Stepwise mutation of a minibinder against a Flavobacterium DUF4890 domain-containing protein

The target was a DUF4890 domain-containing protein from Flavobacterium.

Target sequence: MKKMFVFAVLMIGMASFAQEKPVVKKMDRTKMERLTPEQRNEQHLKKLTTDLGLNESQQKQMAALLSEQSAKREAKKAEREKLMQAKRTERNEEMKAFDTKVKAILTPDQSKKWDEMKAEKREKGKEKVQERRKRAEKK

Starting binder sequence: SEFEKKLAFLFQEFEEEVEFLLEDLENGDYVDVDAFEKEVEEYLDLADDHLSDSSVDEFEKYVFKTFDKVMALLP

Co-folded model of the target and the binder:
Amino acid sequence: MKKMFVFAVLMIGMASFAQEKPVVKKMDRTKMERLTPEQRNEQHLKKLTTDLGLNESQQKQMAALLSEQSAKREAKKAEREKLMQAKRTERNEEMKAFDTKVKAILTPDQSKKWDEMKAEKREKGKEKVQERRKRAEKK
Amino acid sequence: SEFEKKLAFLFQEFEEEVEFLLEDLENGDYVDVDAFEKEVEEYLDLADDHLSDSSVDEFEKYVFKTFDKVMALLP
């Protein structure tokens, strides 16, 4: 039952990609490092040079093109971050609105207990996330 | 190819985070949306760092589509 629910959500979200996804063993998360735009461009240029046999003049032109594309990627990244922040803000406003409605029913003492119950549940949830993270690091 | 391995890795990592979040939801446990969003942003950043533009677009589309569906399941 639980596995079927999760599977249904993932299957719907993966419809356009899942049929092409190879079966791959899980990689260690730490093997994939963050790169600066300059590091990314340098790696990309090196691969293109090897794959296409670029001469020095072509390499210079390609580097300039990759540099121009870096500005577009940074702008797209900034827009993505703004979208994620907007989604978080919308979610927080919905949660706050629900909390306000609940407290309108409650006495002050009950409202305090409501807040304490939420804090306790959140603390337990943070412990669970931390345990999952420790397990991933050992792999 | 190397790009395909990295794309598959990011898909797998994102799906694992979704599974954890949905498991918490089904069990009635605290659903730590902030932690989930933080991991999702890291995966999107890694995609930008390592993947071609078309692969980033593909991953980003999947992530936001799934993200919206998952958030709709939260009360």

All structures and binding outcomes described here were computed predictions, not measurements.

In step 1, the binder mutations F9Y/E37K/D53S underperformed the starting design in silico, so that design remained the template, the running best on which each step was built. In helix 1, Y9 kept the contact with target M32 and added a hydrogen bond to R29. In helix 2, K37 put a positive charge against target R88, while S53 in helix 3 gave up a salt bridge to target R73. Either charge change could have outweighed the new bond.

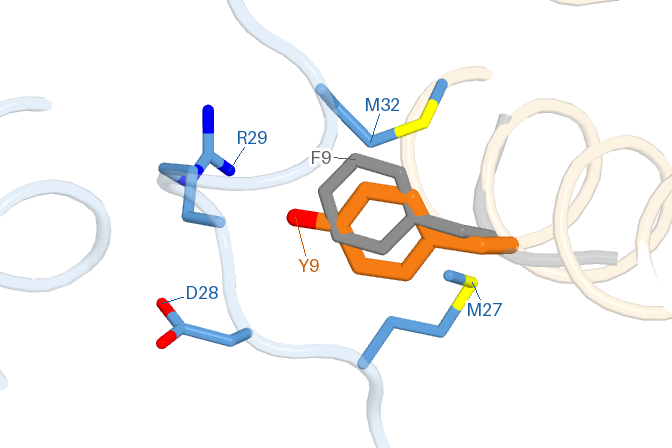
Binder mutation F9Y near target R29 and M32, with the old side chain in gray, the new one in orange and target residues in blue. Throughout, dashed lines are the polar contacts of just the one model drawn; a bond that most other predictions lack is treated as absent in the text.

Step 2 introduced L44W/Y62L/F67W, which underperformed the template. W44 in helix 2 touched target M84 as well as R80, W67 in helix 3 lay against target K87 as the phenylalanine had, and neither residue at binder position 62 engaged the target steadily. The binder shifted, and its D45 lost a salt bridge to target R80, possibly to accommodate the larger rings.

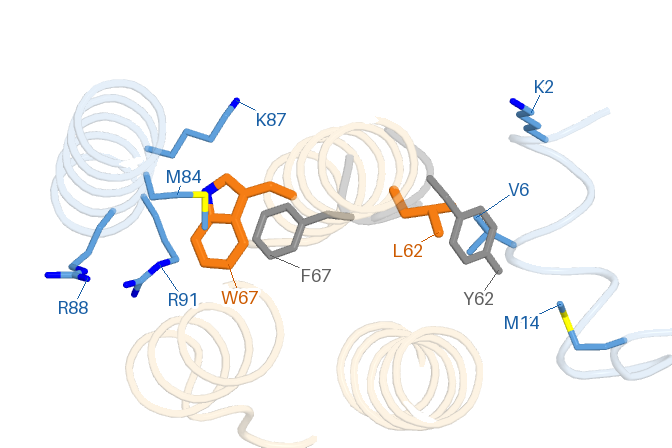
Binder mutations F67W and Y62L, with target residues including M14, M84, K87 and R88.

F20M/A35I/L44Y, in step 3, also underperformed in silico. M20 still met target R132, I35 only grazed target V129 as the alanine had, and Y44 spanned target R80 and M84. The bridge from binder D45 to target R80 was again lost, suggesting that an aromatic residue at position 44 disturbed its neighbor, although neither ring was tested alone.

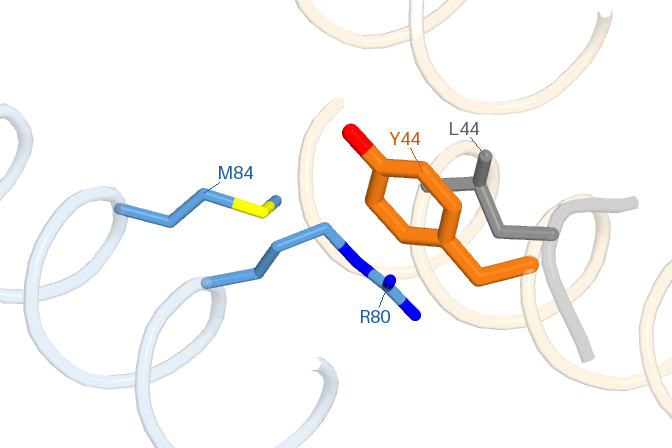
Binder mutation L44Y beside target R80 and M84.

In step 4, F20W/D48W/E58M performed on a par with the template and was not kept. W48, late in helix 2, lost the salt bridge to target R80 but retained backbone hydrogen bonds to R40 and R73 and lay along R73, K76 and K77. W20 reached target A136 in addition to R132, and M58 exchanged a like-charge approach to target E20 for contact with F17. Gains and losses may have cancelled.

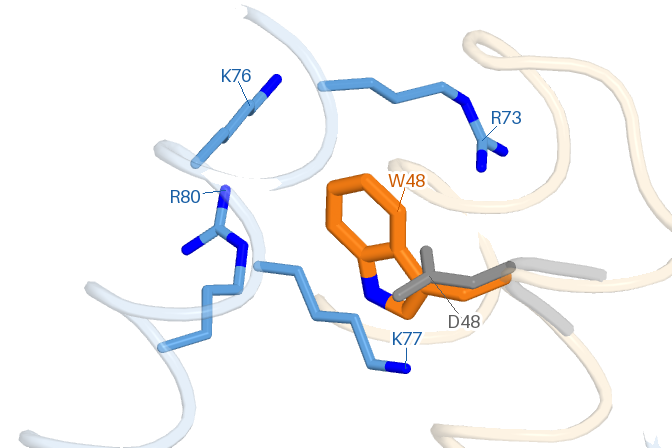
Binder mutation D48W among target R73, K76, K77 and R80.

Step 5, L44T/H50W/K69P, underperformed by a wide margin. The variant could not be placed reliably on the target. In the template, H50 had rested against target M32 and L35 and hydrogen-bonded to the backbone of E33. Tryptophan may not have fitted there, threonine may have weakened the contact with target R80, or proline may have broken helix 3.

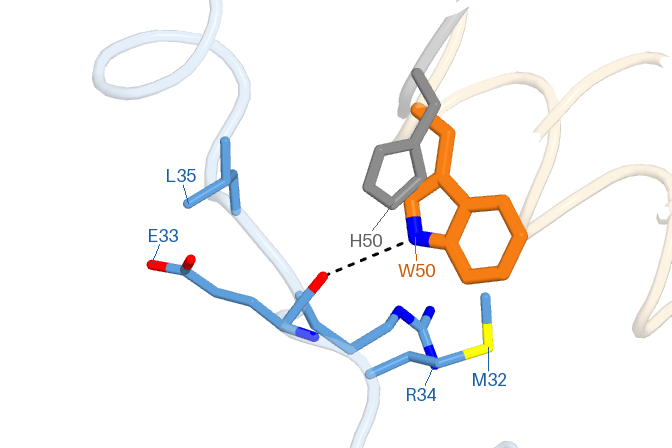
Binder mutation H50W with target M32, E33, R34 and L35.

The single mutation E13P underperformed in step 6. E13 had no lasting target contact, and P13 only brushed target M27. A few contacts appeared elsewhere, but binder K6 parted from target M32. Proline lacks the amide hydrogen that a helix needs, so distortion of helix 1 was a plausible cause.

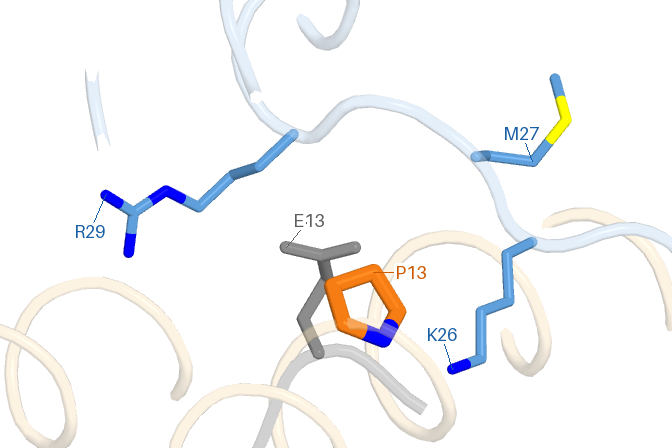
Binder mutation E13P near target K26, M27 and R29.

Step 7 combined L46Q/D48E/H50Q and greatly underperformed in silico, yielding no dependable model of the complex. Binder L46 and H50 had both held the target loop from M32 to L35, while D48 had engaged target R40, R73 and R80. Flexible, polar glutamines probably covered the loop's nonpolar side chains poorly, though the longer acid at position 48 may also have contributed.

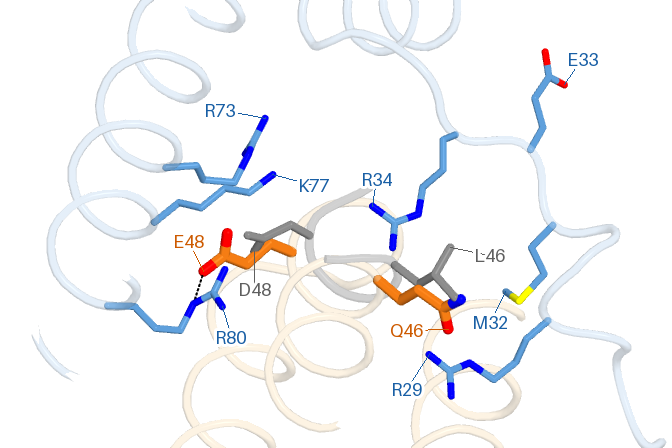
Binder mutations D48E and L46Q, with target residues including M32, R34, R73 and R80.

In step 8, Q12K/E58V/E60Y outperformed the template and replaced it. In helix 3, Y60 traded the glutamate's salt bridge to target R80 for a hydrogen bond and lay against both K76 and R80, whose long aliphatic stems suit an aromatic ring. V58 removed a negative charge close to target E20, and neither it nor K12 made a steady contact. The ring and the relief of repulsion may both have helped, but were not separated.

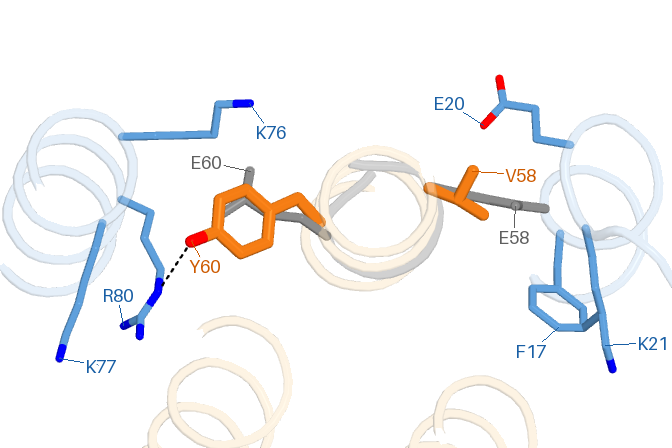
Binder mutations E60Y and E58V, with target residues including E20, K76 and R80.

E15D/E41L/Y60E underperformed the new template in step 9. The restored E60 formed salt bridges with target K76 and R80, L41 touched target R80 and E81 as well as M84, and D15 stayed at the fringe of the interface. The binder shifted, losing the backbone hydrogen bond from its L51 to target R73. This was consistent with a preference for tyrosine at position 60, without establishing one.

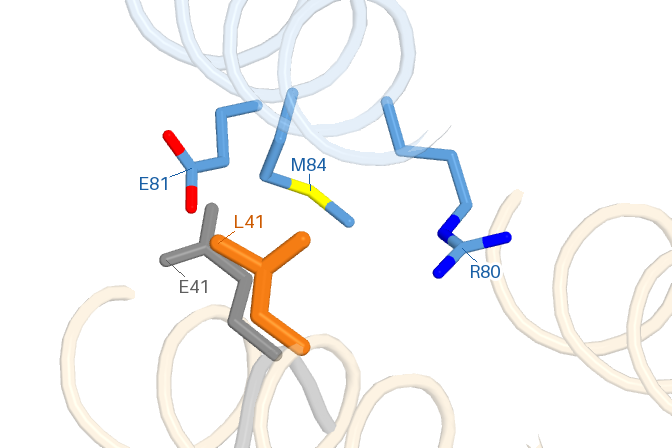
Binder mutation E41L beside target R80, E81 and M84.

Step 10 tested D34S, which underperformed severely. The binder adopted a different pose, although D34 in helix 2 had made no steady target contact and S34 only skimmed target R133. The contacts did not explain the loss.

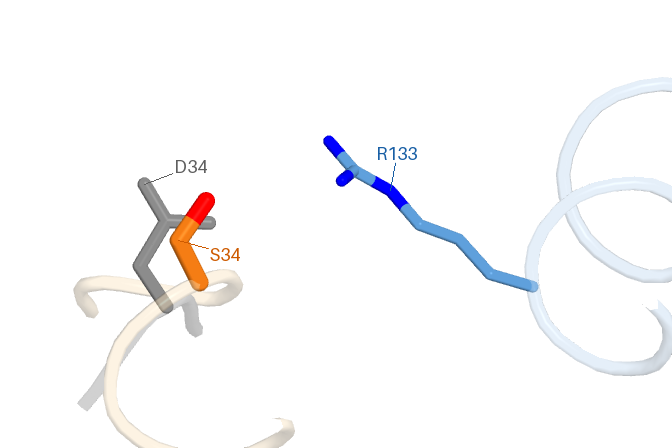
Binder mutation D34S near target R133, with the template superimposed on the variant.

D48L, in step 11, strongly underperformed in silico. The aspartate had formed a salt bridge with target R80, touched K77 and hydrogen-bonded to R73 through its backbone. The leucine instead met target K121 in another binding arrangement. Because tryptophan had been tolerated alongside other mutations in step 4, charge alone seemed an incomplete explanation; leucine may have offered neither the acid's pairing nor the ring's broad surface.

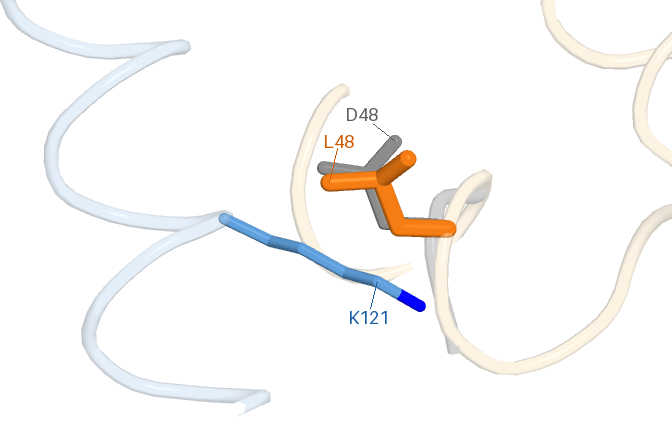
Binder mutation D48L near target K121, with the template superimposed on the variant.

In step 12, E37D outperformed the template and was carried forward. E37 had paired with target R88, whereas D37, shorter by one methylene, bridged both R88 and R91. Binder V33, L46 and F67 gained contacts with target M95, E33 and R88, respectively, while binder E41 left target M84. The charge was unchanged, so the gain probably came from better placement of the carboxylate between the arginines.

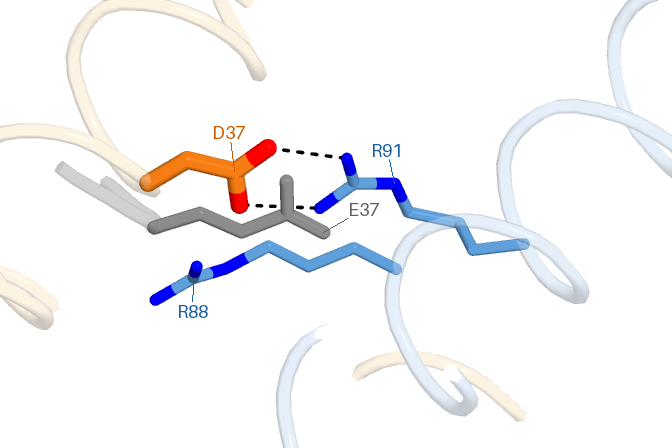
Binder mutation E37D beside target R88 and R91.

Step 13, F9E, underperformed this template. The phenylalanine had lain against target M27 and M32, but the glutamate found no steady partner. As the binder shifted, its K6 lost target M32 and its E39 lost target R133. The methionines appeared to favor a nonpolar ring over a charge.

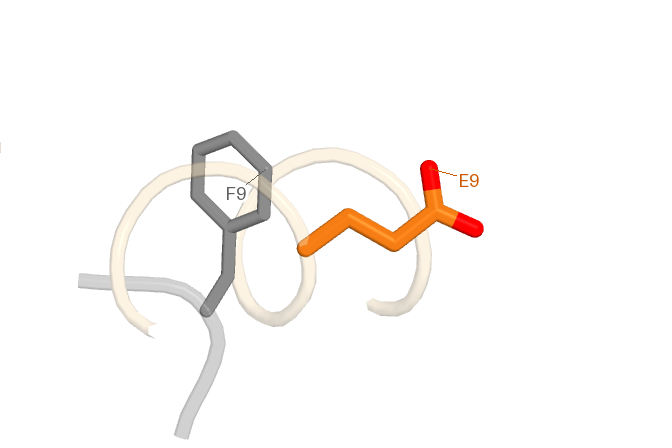
Binder mutation F9E, with the template superimposed on the variant and no target residue close enough to draw.

Step 14 applied D48L to the template now carrying D37, and it again underperformed heavily. Contacts with target R73, K77 and R80 gave way to a different pose, with L48 against target K121, R122 and G125. The added bridge at binder position 37 evidently could not compensate.

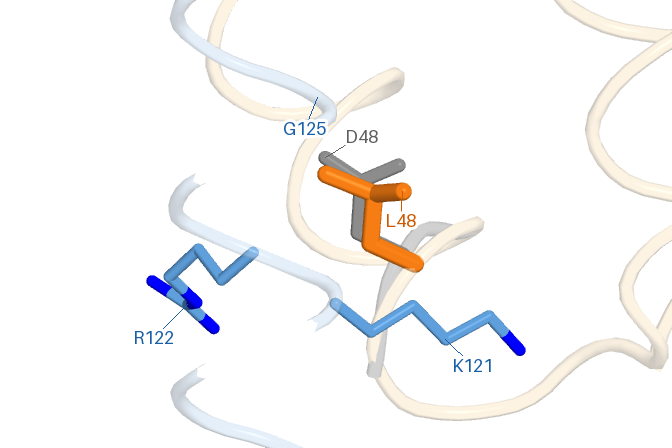
Binder mutation D48L near target K121, R122 and G125, with the template superimposed on the variant.

K61Y roughly matched the template in step 15 and was not adopted. Neither lysine nor tyrosine at this helix 3 position engaged the target consistently, which probably accounted for the indifference.

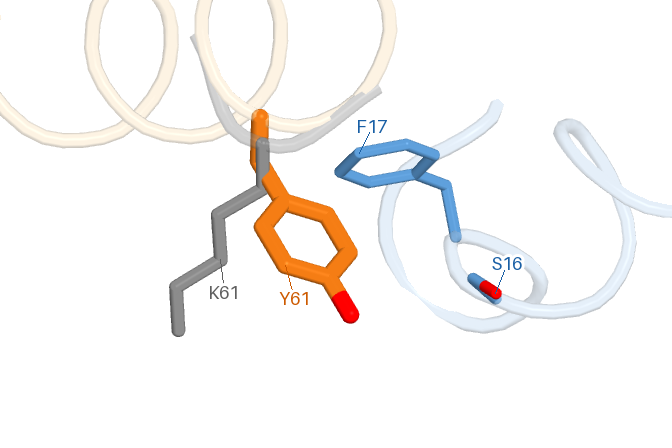
Binder mutation K61Y near target S16 and F17.

With A47Y, step 16 underperformed by a large margin in silico, and no reliable placement emerged. A47 in helix 2 had hydrogen-bonded to target R73 through its backbone. Tyrosine could in principle make the same bond, so its bulk was the likelier problem, perhaps crowding the binder's own fold or the adjacent target loop.

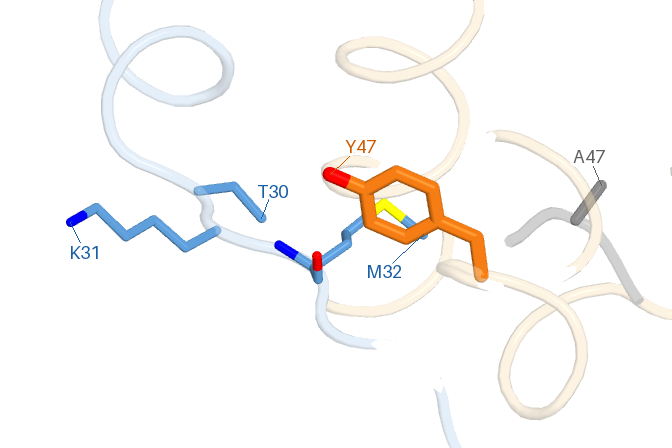
Binder mutation A47Y near target T30, K31 and M32, with the variant superimposed on the template's pose.

In step 17, E39D performed comparably to the template, which was retained. The shorter acid in helix 2 kept the salt bridge to target R133 but no longer lay along that side chain, suggesting that the charge mattered more than the extra surface.

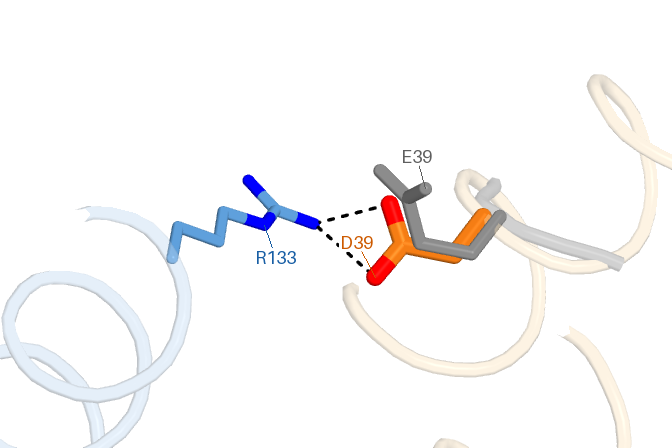
Binder mutation E39D beside target R133.

A8E greatly underperformed in step 18. A8 in helix 1 had made only glancing contact with target M27, and E8 had no steady partner in the different pose that resulted. A charge may have been unwelcome near the methionine, but so slight a contact did not explain the size of the loss.

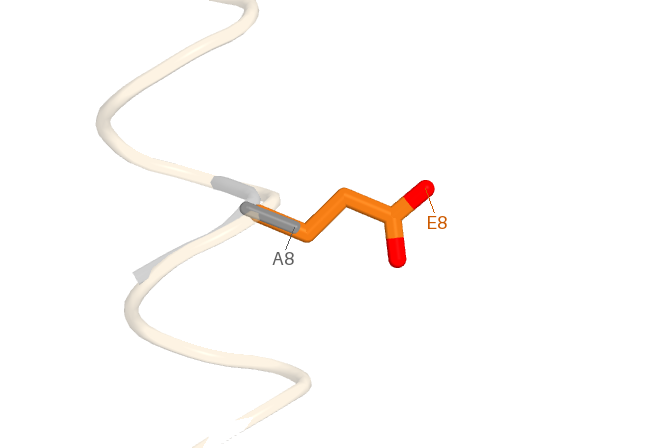
Binder mutation A8E, with the template superimposed on the variant and no target residue close enough to draw.

Step 19, K69D, underperformed sharply in silico. K69 in helix 3 had only grazed target I12, and D69 made no lasting contact once the binder had settled in another pose. Reversing the charge may have unsettled an already acidic binder, although the contacts offered no clear cause.

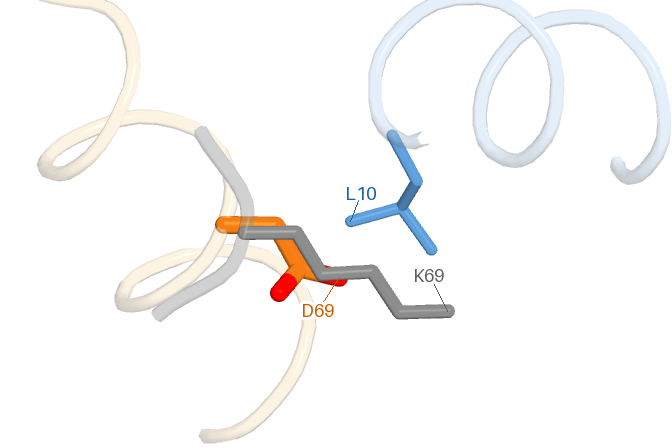
Binder mutation K69D near target L10, with the template superimposed on the variant.

The best design was the template from step 12, carrying Q12K/E37D/E58V/E60Y. It far outperformed the starting design in silico, and its interface was predicted with confidence.

Final binder sequence: SEFEKKLAFLFKEFEEEVEFLLEDLENGDYVDVDAFDKEVEEYLDLADDHLSDSSVDVFYKYVFKTFDKVMALLP

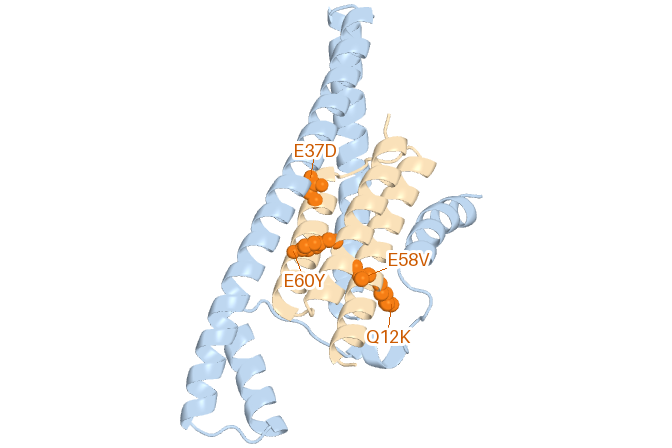
The final complex, with the target in pale blue, the binder in pale orange and the side chains of Q12K/E37D/E58V/E60Y as orange spheres.

Overall, the predictions favored a binder that met the target's arginines and lysines with well-placed acids. Binder D37 paired with target R88 and R91, D45 and D49 with target R34, D45 and D48 with target R80, and D53 with target R73. Aspartate was preferred to glutamate at binder position 37, whereas either served at 39. Aromatic residues complemented these charges, with binder Y60, F64 and F67 covering the target helix from K76 to R88, and the best design carried no acid at position 58 near target E20. Around target M32, the models favored a largely nonpolar surface formed by binder F9, L10 and L46, with H50 hydrogen-bonding to the loop's backbone.

The predictions disfavored leucine at binder position 48, a bulky ring at 47, glutamate at 8 or 9, and proline within a helix. Aromatic residues at 44 and replacements of H50 also fared poorly, though only tested alongside other mutations. Binder D34 and K69 were best retained despite making little or no contact with the target.